# Fitting a nanobody to an Ignavibacteria N-acetyltransferase

This site on an N-acetyltransferase from Ignavibacteria mixes greasy side chains with hydroxyls, charges and exposed backbone. A binder has to cover the nonpolar patches while replacing the hydrogen bonds that the polar groups would otherwise make with water.

Target sequence: MNDEVKHSKEKQLFFIDIGNQRAELKYFMETENVMNVMNTYVPDSLRGKGIAGKLVEECLHYAKENSCRIIPSCSYVYSYIKKHPEFEAMLLNE

Starting nanobody: QVQLQESGGGLVQAGGSLRLSCAASGSIDDGFVTGWYRQAPGKQREFVAISFGEYKIYAGSVKGRFTISRDNAKNTVYLQMNSLEPEDTAVYYCNVGEDSDSYWGQGTQVTVSA

A model of the two together, with the target as the first chain:
Amino acid sequence: MNDEVKHSKEKQLFFIDIGNQRAELKYFMETENVMNVMNTYVPDSLRGKGIAGKLVEECLHYAKENSCRIIPSCSYVYSYIKKHPEFEAMLLNE
Amino acid sequence: QVQLQESGGGLVQAGGSLRLSCAASGSIDDGFVTGWYRQAPGKQREFVAISFGEYKIYAGSVKGRFTISRDNAKNTVYLQMNSLEPEDTAVYYCNVGEDSDSYWGQGTQVTVSA
């Protein structure tokens, strides 16, 4: 079972495949330095295993390494950032 | 499932104002992120304004001129556009999203003439 987060830049997608199921985080690059995180999906059968958190964390580390700011168009991502102060500076502000 | 219908677009002279409305067919509540995007011919769609609770952000080109708001009783999101410029000409799209799903309207045309 491979539970590592994978990243497709072409599809603007982070994902984890477990068996025949996929959990994913979709984003859209508004500019080269602004990442708009559009949604986070985890199949019901995979919930409660910390998978959404793994997806968001990998996305935020990638964004940080690339000096990107985040638009949290997904409430899960916004909540995650607010719970993890080390990422809060990454929110695109006014 | 939520269906969105934008209205309020049209032709306006530079310096003018328009108010866009986005009516939702299903209930939207405080758990939804609301937003406006726009697409000019031959260009990629870009964000205009995003709102979730206390968090609001505007594209730099519209900050200070545009205001996003919502009326929960009417299930409607608004974009007040003031001091319009020809560069604001585009189709404007409403977007409403929750964790796993994102919903888009069909768009309303805004044309700003010099």
């Amino acid at each position: 079972m491979n539970d590592e987060v994978k990243h497709s830049k072409e599809k603007q997608l982070f994902f984890i495949d477990i068996g025949n199921q996929r959990a994913e985080l979709k984003y859209f690059m508004e500019t080269e330095n602004v990442m708009n995180v559009m949604n986070t999906y985890v199949p019901d059968s995979l919930r409660g295993k910390g998978i959404a958190g793994k997806l968001v964390e990998e996305c935020l580390h990638y964004a940080k390494e690339n000096s990107c700011r985040i638009i949290p168009s997904c409430s899960y991502v916004y909540s995650y950032i607010k719970k993890h102060p080390e990422f809060e500076a990454m929110l695109l502000n006014e | 499932q939520v269906q969105l219908q934008e209205s309020g677009g049209g032709l306006v002279q530079a310096g003018g104002s328009l108010r866009l409305s986005c009516a939702a067919s299903g209930s939207i509540d405080d758990g939804f992120v609301t937003g406006w995007y726009r697409q000019a011919p031959g260009k990629q769609r870009e964000f205009v304004a995003i709102s979730f609770g206390e968090y609001k952000i505007y594209a730099g080109s519209v900050k200070g001129r545009f205001t996003i708001s919502r009326d929960n009783a009417k299930n409607t999101v608004y974009l007040q556009m003031n001091s319009l410029e020809p560069e604001d000409t585009a189709v404007y799209y409403c977007n409403v999203g929750e964790d796993s799903d994102s919903y888009w309207g069909q768009g309303t045309q805004v044309t700003v003439s010099a």

Every structure here, and every gain, loss or tie, is computed rather than measured. Numbering runs sequentially along each chain, without an antibody scheme. Each step edits the working design, the best nanobody so far, in its binding loops, CDR1 to CDR3.

## p.Val33Ser and p.Ser102Asn

Q: Do p.Val33Ser and p.Ser102Asn leave binding better or worse than at the start?

A: Far worse, by prediction. Val33 in CDR1 originally rests against target Ser73 and Cys74, while Ser102 in CDR3 grazes target Met38 and Asn39. The variant cannot be placed reliably, so contacts cannot explain the loss.

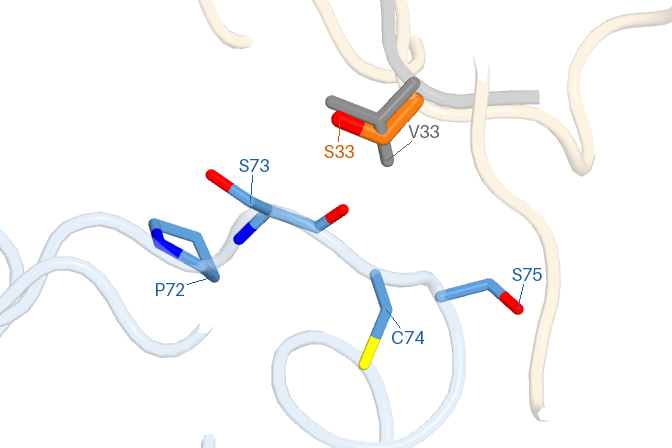
The p.Val33Ser edit beside target Ser73 and Cys74, with the old side chain gray, the new one orange and target residues blue. Throughout, dashed lines are the polar contacts of just the one model drawn; the text goes by what most predictions agree on, which may be fewer bonds.

## p.Val33Ser, p.Gly97Glu and p.Ser102Asn

Q: Are p.Val33Ser and p.Ser102Asn an upgrade when p.Gly97Glu joins them?

A: No, they are a large predicted downgrade. The extra edit puts an acid in CDR3 where glycine has no lasting target contact. Again no dependable complex emerges, and no single edit can be blamed.

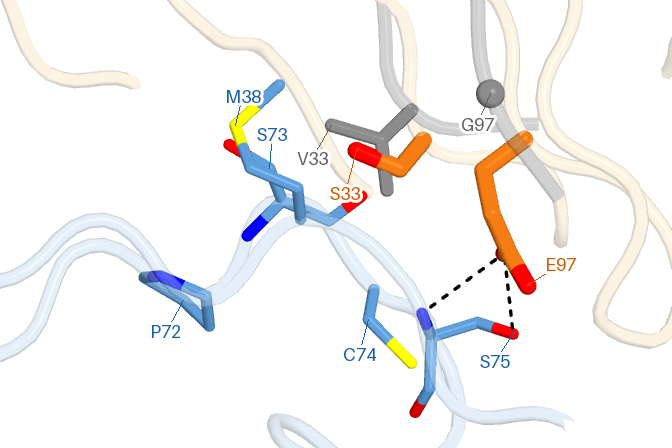
The p.Val33Ser and p.Gly97Glu edits near target Met38, Ser73 and Ser75.

## p.Val33Ser and p.Phe52Ile

Q: Is binding preserved with p.Val33Ser and p.Phe52Ile?

A: Preserved and improved, in the model. Ser33 gives up valine's contact with target Cys74 but hydrogen-bonds to the backbone of target Ser73. In CDR2, Ile52 covers target Ser75 and Tyr78 as phenylalanine does, with less bulk. Either change may help, and both enter the working design.

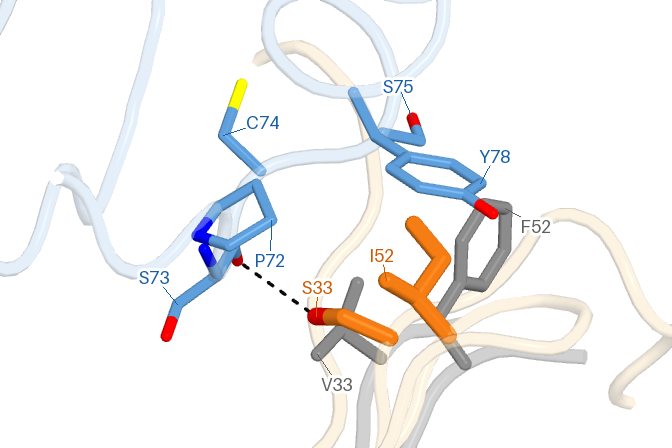
The p.Val33Ser and p.Phe52Ile edits beside target Ser73, Ser75 and Tyr78.

## p.Ser33Ile and p.Tyr55Leu

Q: Do p.Ser33Ile and p.Tyr55Leu improve recognition of the target?

A: No, predicted recognition is about the same, and neither is kept. Ile33 trades a hydrogen bond for packing along target Ser73 to Ser75. In CDR2, Leu55 retains target Tyr78 but loses Pro72, Leu91 and the bond to Leu92's backbone. New contacts from nearby binder residues may compensate.

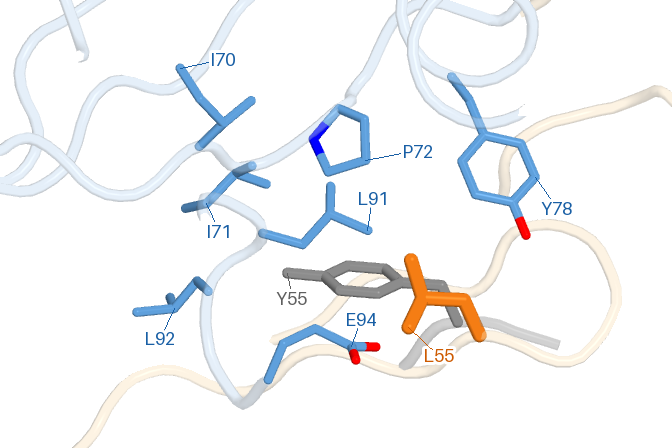
The p.Tyr55Leu edit among target Pro72, Tyr78 and Leu92.

## p.Ile52Leu, p.Tyr55Asn and p.Asp101Glu

Q: Is binding better or worse after p.Ile52Leu, p.Tyr55Asn and p.Asp101Glu?

A: It is predicted to be far worse. Ile52 and Tyr55 both lean on target Tyr78 beforehand, while Asp101 in CDR3 only brushes target Asn39. Small, polar asparagine may be a poor substitute for the ring, but there is no trustworthy structure to check.

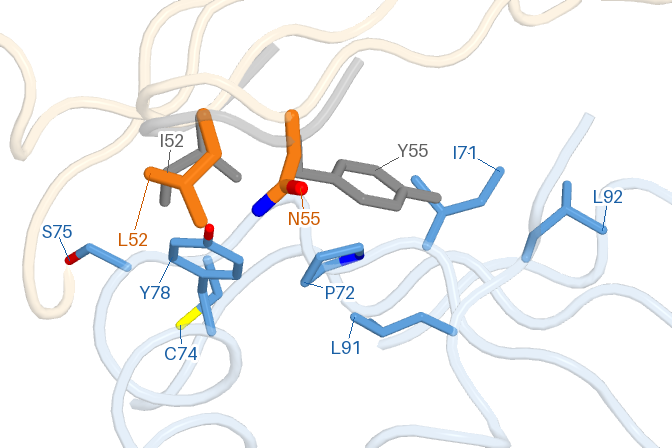
The p.Tyr55Asn and p.Ile52Leu edits, overlaid on the earlier design's pose, near target Pro72 and Tyr78.

## p.Gly31Phe, p.Asp99Gly and p.Asp101Gly

Q: Are p.Gly31Phe, p.Asp99Gly and p.Asp101Gly an upgrade?

A: No, they are a steep computed downgrade. Asp99 in CDR3 hydrogen-bonds with target Thr40, Ser75 and Tyr76, and glycine keeps none of these bonds. Phe31 in CDR1 finds no steady partner, and Gly101 stays peripheral. The added glycines may also loosen CDR3.

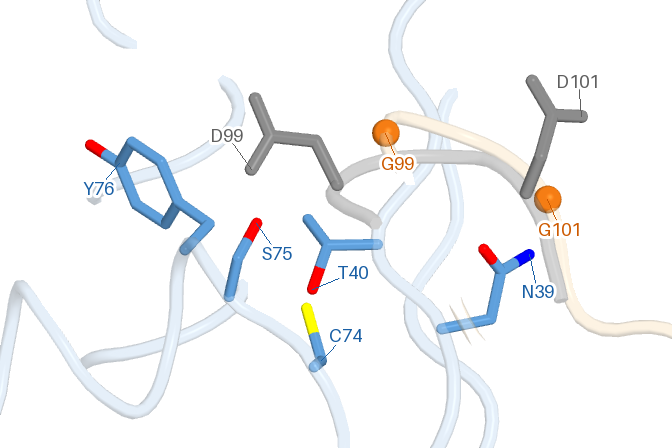
The p.Asp99Gly and p.Asp101Gly edits near target Asn39, Thr40 and Ser75.

## p.Ser33Gly, p.Glu98Gln and p.Asp99Gly

Q: Does binding hold up with p.Ser33Gly, p.Glu98Gln and p.Asp99Gly?

A: No, predicted binding is reduced. Gly33 lacks the bond to target Ser73, Gly99 again drops aspartate's network, and Gln98 in CDR3 loses a faint touch on target Ser75. The missing hydrogen bonds are a plausible cause.

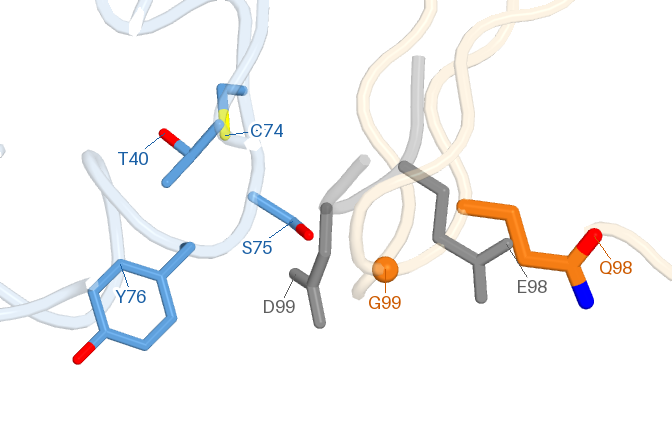
The p.Asp99Gly and p.Glu98Gln edits near target Thr40, Ser75 and Tyr76.

## p.Gly31Val and p.Asp99Ser

Q: Do p.Gly31Val and p.Asp99Ser confer better recognition?

A: No, modelled recognition is essentially unaffected, so the working design stands. Val31 makes no stable contact, and Ser99 only skims the target around Thr40 and Ser75. Aspartate's bonds can thus go without clear cost, which suggests that their loss alone does not explain the glycine variants.

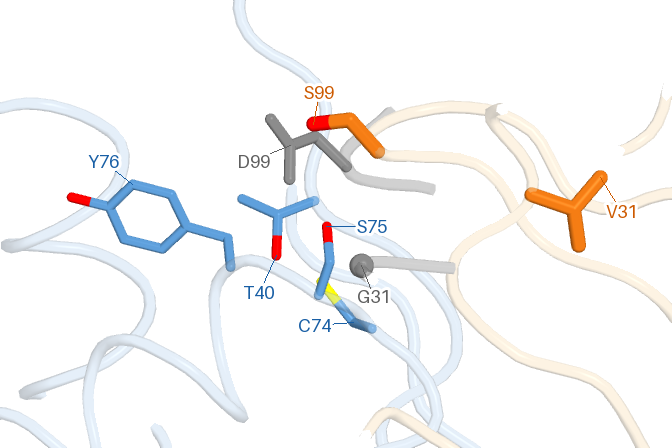
The p.Asp99Ser and p.Gly31Val edits near target Thr40 and Ser75.

## p.Tyr58Lys and p.Ser100Leu

Q: With p.Tyr58Lys and p.Ser100Leu, does the nanobody hold the target better or worse than the working design does?

A: Worse, as computed. In CDR3, Leu100 leaves target Tyr41 for a wider patch including Val42, Arg47 and Tyr76. In CDR2, Lys58 loses a backbone hydrogen bond to target Glu94, and binder Lys63 stops packing there. The wider patch apparently does not repay such losses.

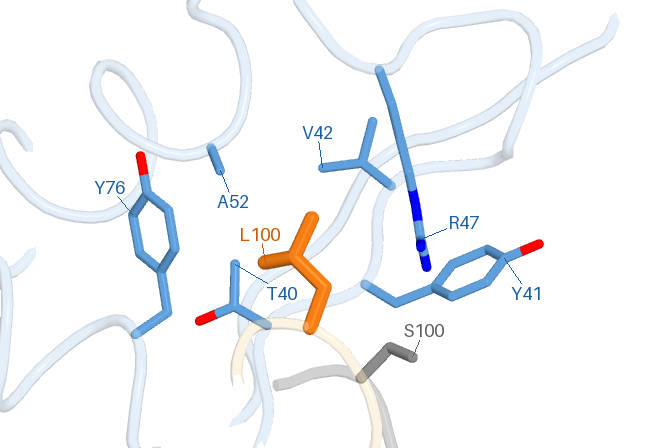
The p.Ser100Leu edit among target Tyr41, Val42, Arg47 and Tyr76.

## p.Ile52Val and p.Ile57Thr

Q: Are p.Ile52Val and p.Ile57Thr an upgrade?

A: No, this CDR2 pair is a predicted downgrade. Val52 no longer reaches target Ser75. Thr57 gains a bond to the backbone of target Leu92 but gives up isoleucine's packing against Asn93 and Glu94. The larger nonpolar side chains may fill these spaces better.

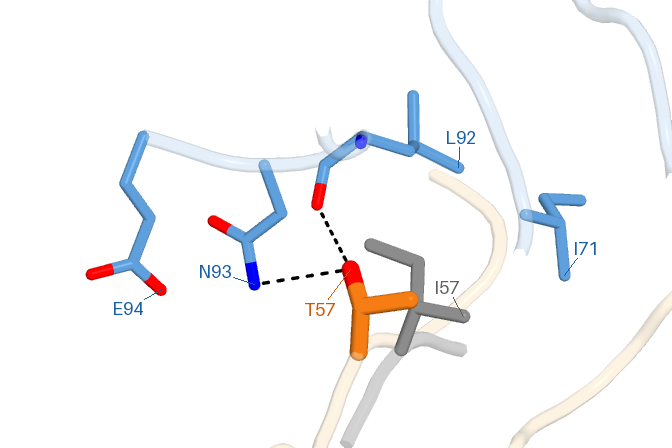
The p.Ile57Thr edit beside target Leu92, Asn93 and Glu94.

## p.Gly53Glu, p.Ser100Gln and p.Ser102Asn

Q: Is binding preserved with p.Gly53Glu, p.Ser100Gln and p.Ser102Asn?

A: Preserved and improved, by prediction, and all three are carried forward. Gln100 keeps target Tyr41 and adds hydrogen bonds with Asn39 and Val42's backbone, while Asn102 bonds to the backbone of target Met38. These amides seem to reach groups that the serines miss. In CDR2, Glu53 settles against target Tyr78, which glycine hardly meets. Binder Lys63 also gains a salt bridge with target Glu94.

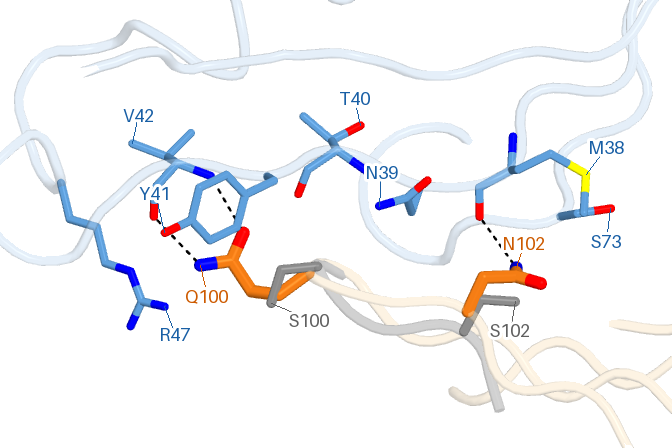
The p.Ser100Gln and p.Ser102Asn edits along target Met38 to Val42.

## p.Ile52Val, p.Gly97Met and p.Asp99Leu

Q: Do p.Ile52Val, p.Gly97Met and p.Asp99Leu improve recognition?

A: No, predicted recognition worsens. Val52 keeps isoleucine's partners here, and Met97 adds packing against target Met38 and Ser73. However, Leu99 loses aspartate's hydrogen bonds, and binder Gln100 and Asn102 lose bonds too. Greasy side chains may suit this polar stretch poorly.

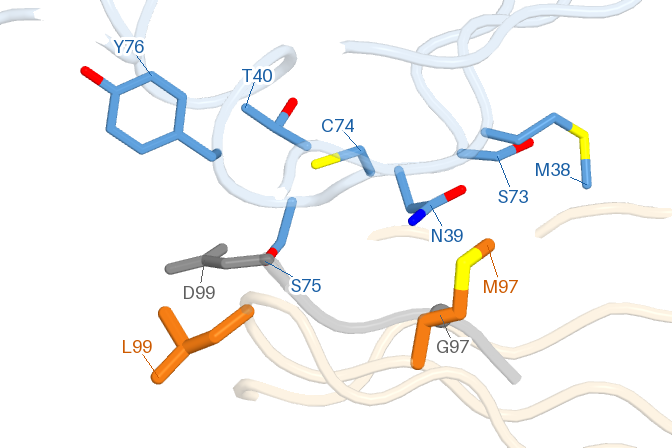
The p.Asp99Leu and p.Gly97Met edits near target Met38, Thr40 and Ser75.

## p.Glu54Ile and p.Tyr55Arg

Q: Do p.Glu54Ile and p.Tyr55Arg leave binding better or worse?

A: Far worse, in the model. In CDR2, Ile54 forfeits glutamate's hydrogen bond to target Tyr78 and salt bridge with Lys82. Arg55 pairs with target Glu88 and Glu94 but loses tyrosine's hold on Pro72 and Leu92. The new salt bridges may barely offset the cost of stripping water from their charges.

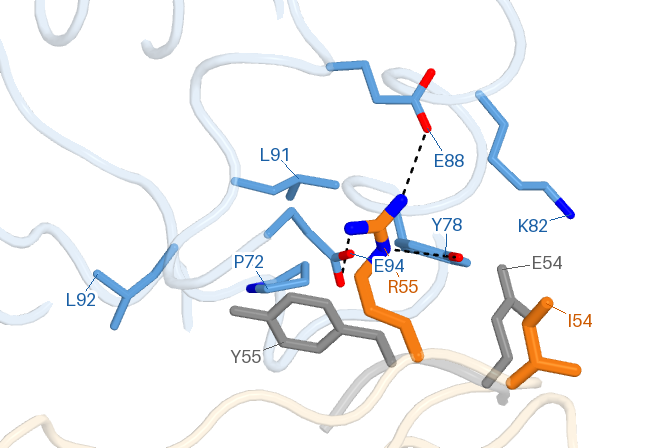
The p.Tyr55Arg and p.Glu54Ile edits among target Tyr78, Lys82, Glu88 and Glu94.

## p.Asn95Tyr and p.Glu98Trp

Q: Are p.Asn95Tyr and p.Glu98Trp an upgrade?

A: No, they are a computed downgrade. Both original CDR3 residues scarcely meet the target. Tyr95 now bonds to the backbone of target Met38 and Ser73, while Trp98 remains marginal. Binder Asp99 loses its bonds with target Thr40 and Tyr76, so the added bulk may shift the loop.

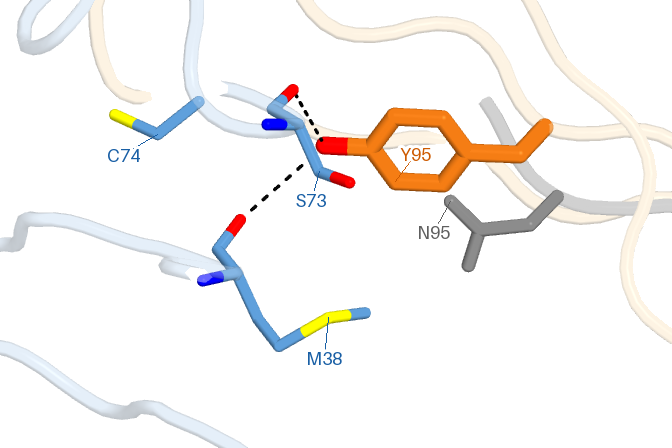
The p.Asn95Tyr edit beside target Met38 and Ser73.

## p.Gly31Ala, p.Glu53Ile and p.Asn102Tyr

Q: Is binding maintained with p.Gly31Ala, p.Glu53Ile and p.Asn102Tyr?

A: No, predicted binding falls sharply. Tyr102 loses asparagine's bond to target Met38, Ile53 still meets target Tyr78, and Ala31 has no steady partner. Binder Phe32 comes onto the target while Ile52 loses its packing, hinting at a wider rearrangement.

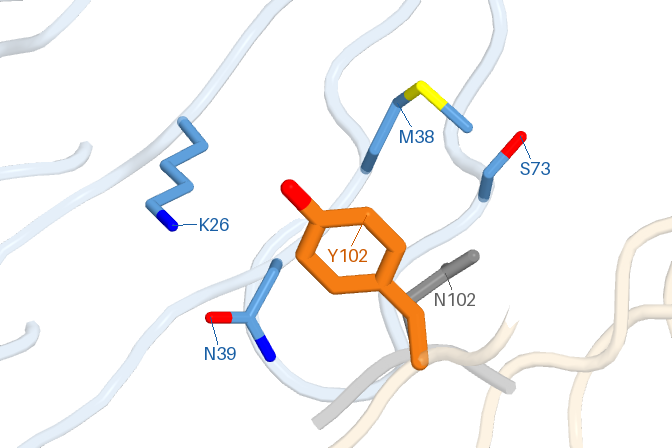
The p.Asn102Tyr edit near target Met38 and Asn39.

## p.Ile52Leu, p.Tyr55Phe and p.Asp101Glu

Q: Do p.Ile52Leu, p.Tyr55Phe and p.Asp101Glu confer better recognition?

A: No, modelled recognition is about equal, and none is kept. Leu52 and Glu101 retain their predecessors' contacts. Phe55 loses the bond to target Leu92 but lies against Ile71, Pro72 and Tyr78. The same trio with Asn55 fares far worse on an earlier working design, suggesting that the ring matters more than its hydroxyl.

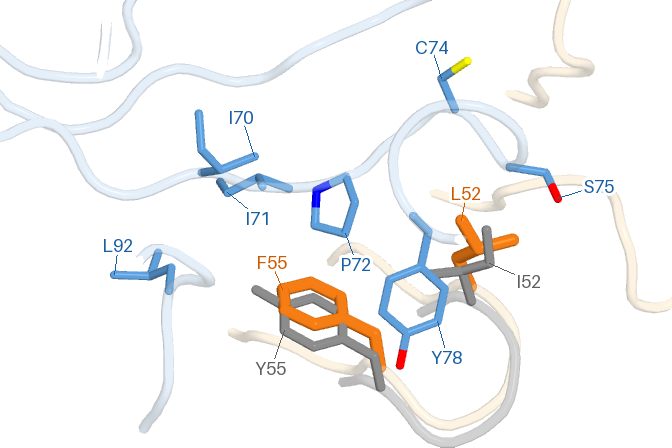
The p.Tyr55Phe and p.Ile52Leu edits among target Ile71, Pro72 and Tyr78.

## p.Phe32His and p.Gly97Glu

Q: Is binding better or worse with p.Phe32His and p.Gly97Glu?

A: Better, by prediction, and both join the working design. Position 32 in CDR1 has no steady target contact before or after. Where glycine only grazes target Ser73, Glu97 rests on Cys74 and hydrogen-bonds to the backbone and side chain of Ser75. Binder Asp99 loses its bonds, so glutamate appears to take over its role, though His32 may contribute indirectly.

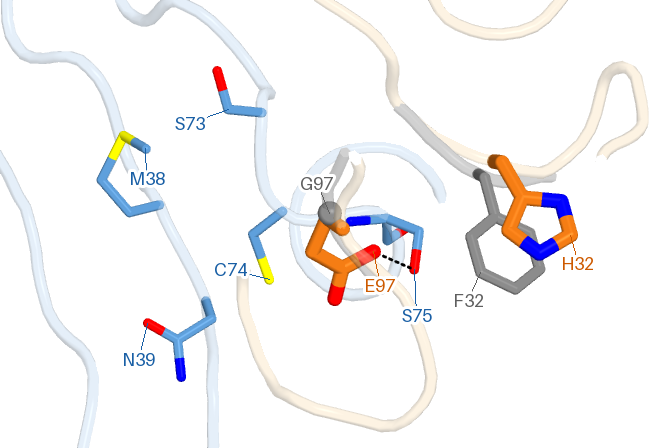
The p.Gly97Glu and p.Phe32His edits near target Cys74 and Ser75.

## p.Ile50Ser, p.Glu53Arg and p.Tyr55Pro

Q: Are p.Ile50Ser, p.Glu53Arg and p.Tyr55Pro an upgrade?

A: No, these CDR2 edits are a predicted downgrade. Ser50 nearly loses target Ile71, and Pro55 keeps only target Tyr78, thinning the nonpolar contact. Arg53 also stays on Tyr78, but its reversed charge may help explain why binder Glu54 parts from target Lys82.

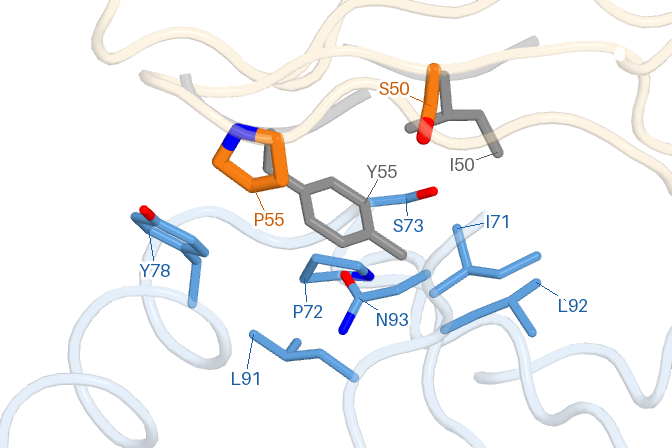
The p.Tyr55Pro and p.Ile50Ser edits near target Ile71, Pro72 and Tyr78.

## The final design and what this target favors

The best design carries p.Phe32His, p.Val33Ser, p.Phe52Ile, p.Gly53Glu, p.Gly97Glu, p.Ser100Gln and p.Ser102Asn. It is predicted to bind far better than the start, through a confidently modelled interface.

Final sequence: QVQLQESGGGLVQAGGSLRLSCAASGSIDDGHSTGWYRQAPGKQREFVAISIEEYKIYAGSVKGRFTISRDNAKNTVYLQMNSLEPEDTAVYYCNVEEDQDNYWGQGTQVTVSA

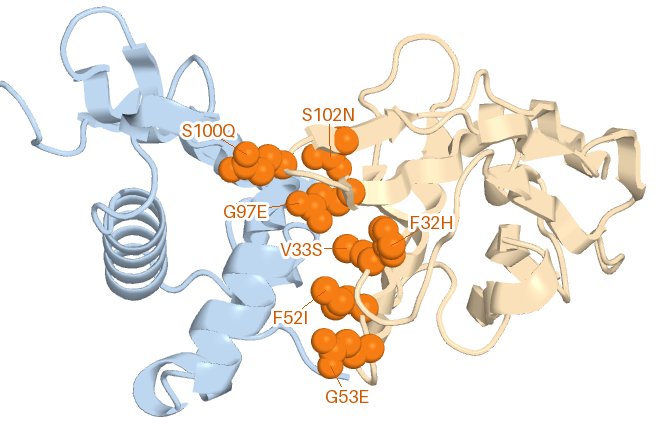
The whole final complex, with the target pale blue, the binder pale orange and side chains that differ from the start as orange spheres.

The predictions favor a nonpolar CDR2 surface, with Ile50, Ile52, Tyr55 and Ile57 covering target Ile71, Pro72, Tyr78 and Leu92. Leucine at 52, and phenylalanine or leucine at 55, appear tolerable. At the rim, binder Glu53 meets target Tyr78, while Glu54 and Lys63 pair with target Lys82 and Glu94. Framework Tyr37, Phe47 and Trp104 add contacts that no step tests.

Along the target's exposed backbone, the predictions favor polar side chains of suitable reach: binder Ser33 at target Ser73, Glu97 at Ser75, and Gln100 and Asn102 along Met38 to Val42. Context matters, since Ser33, Glu97 and Asn102 together fare badly on the starting nanobody, and no edit is tested alone.

The predictions disfavor combinations that thin the CDR2 packing, remove Glu54, put asparagine, arginine or proline at 55, or replace polar CDR3 residues with glycine or bulky, greasy side chains.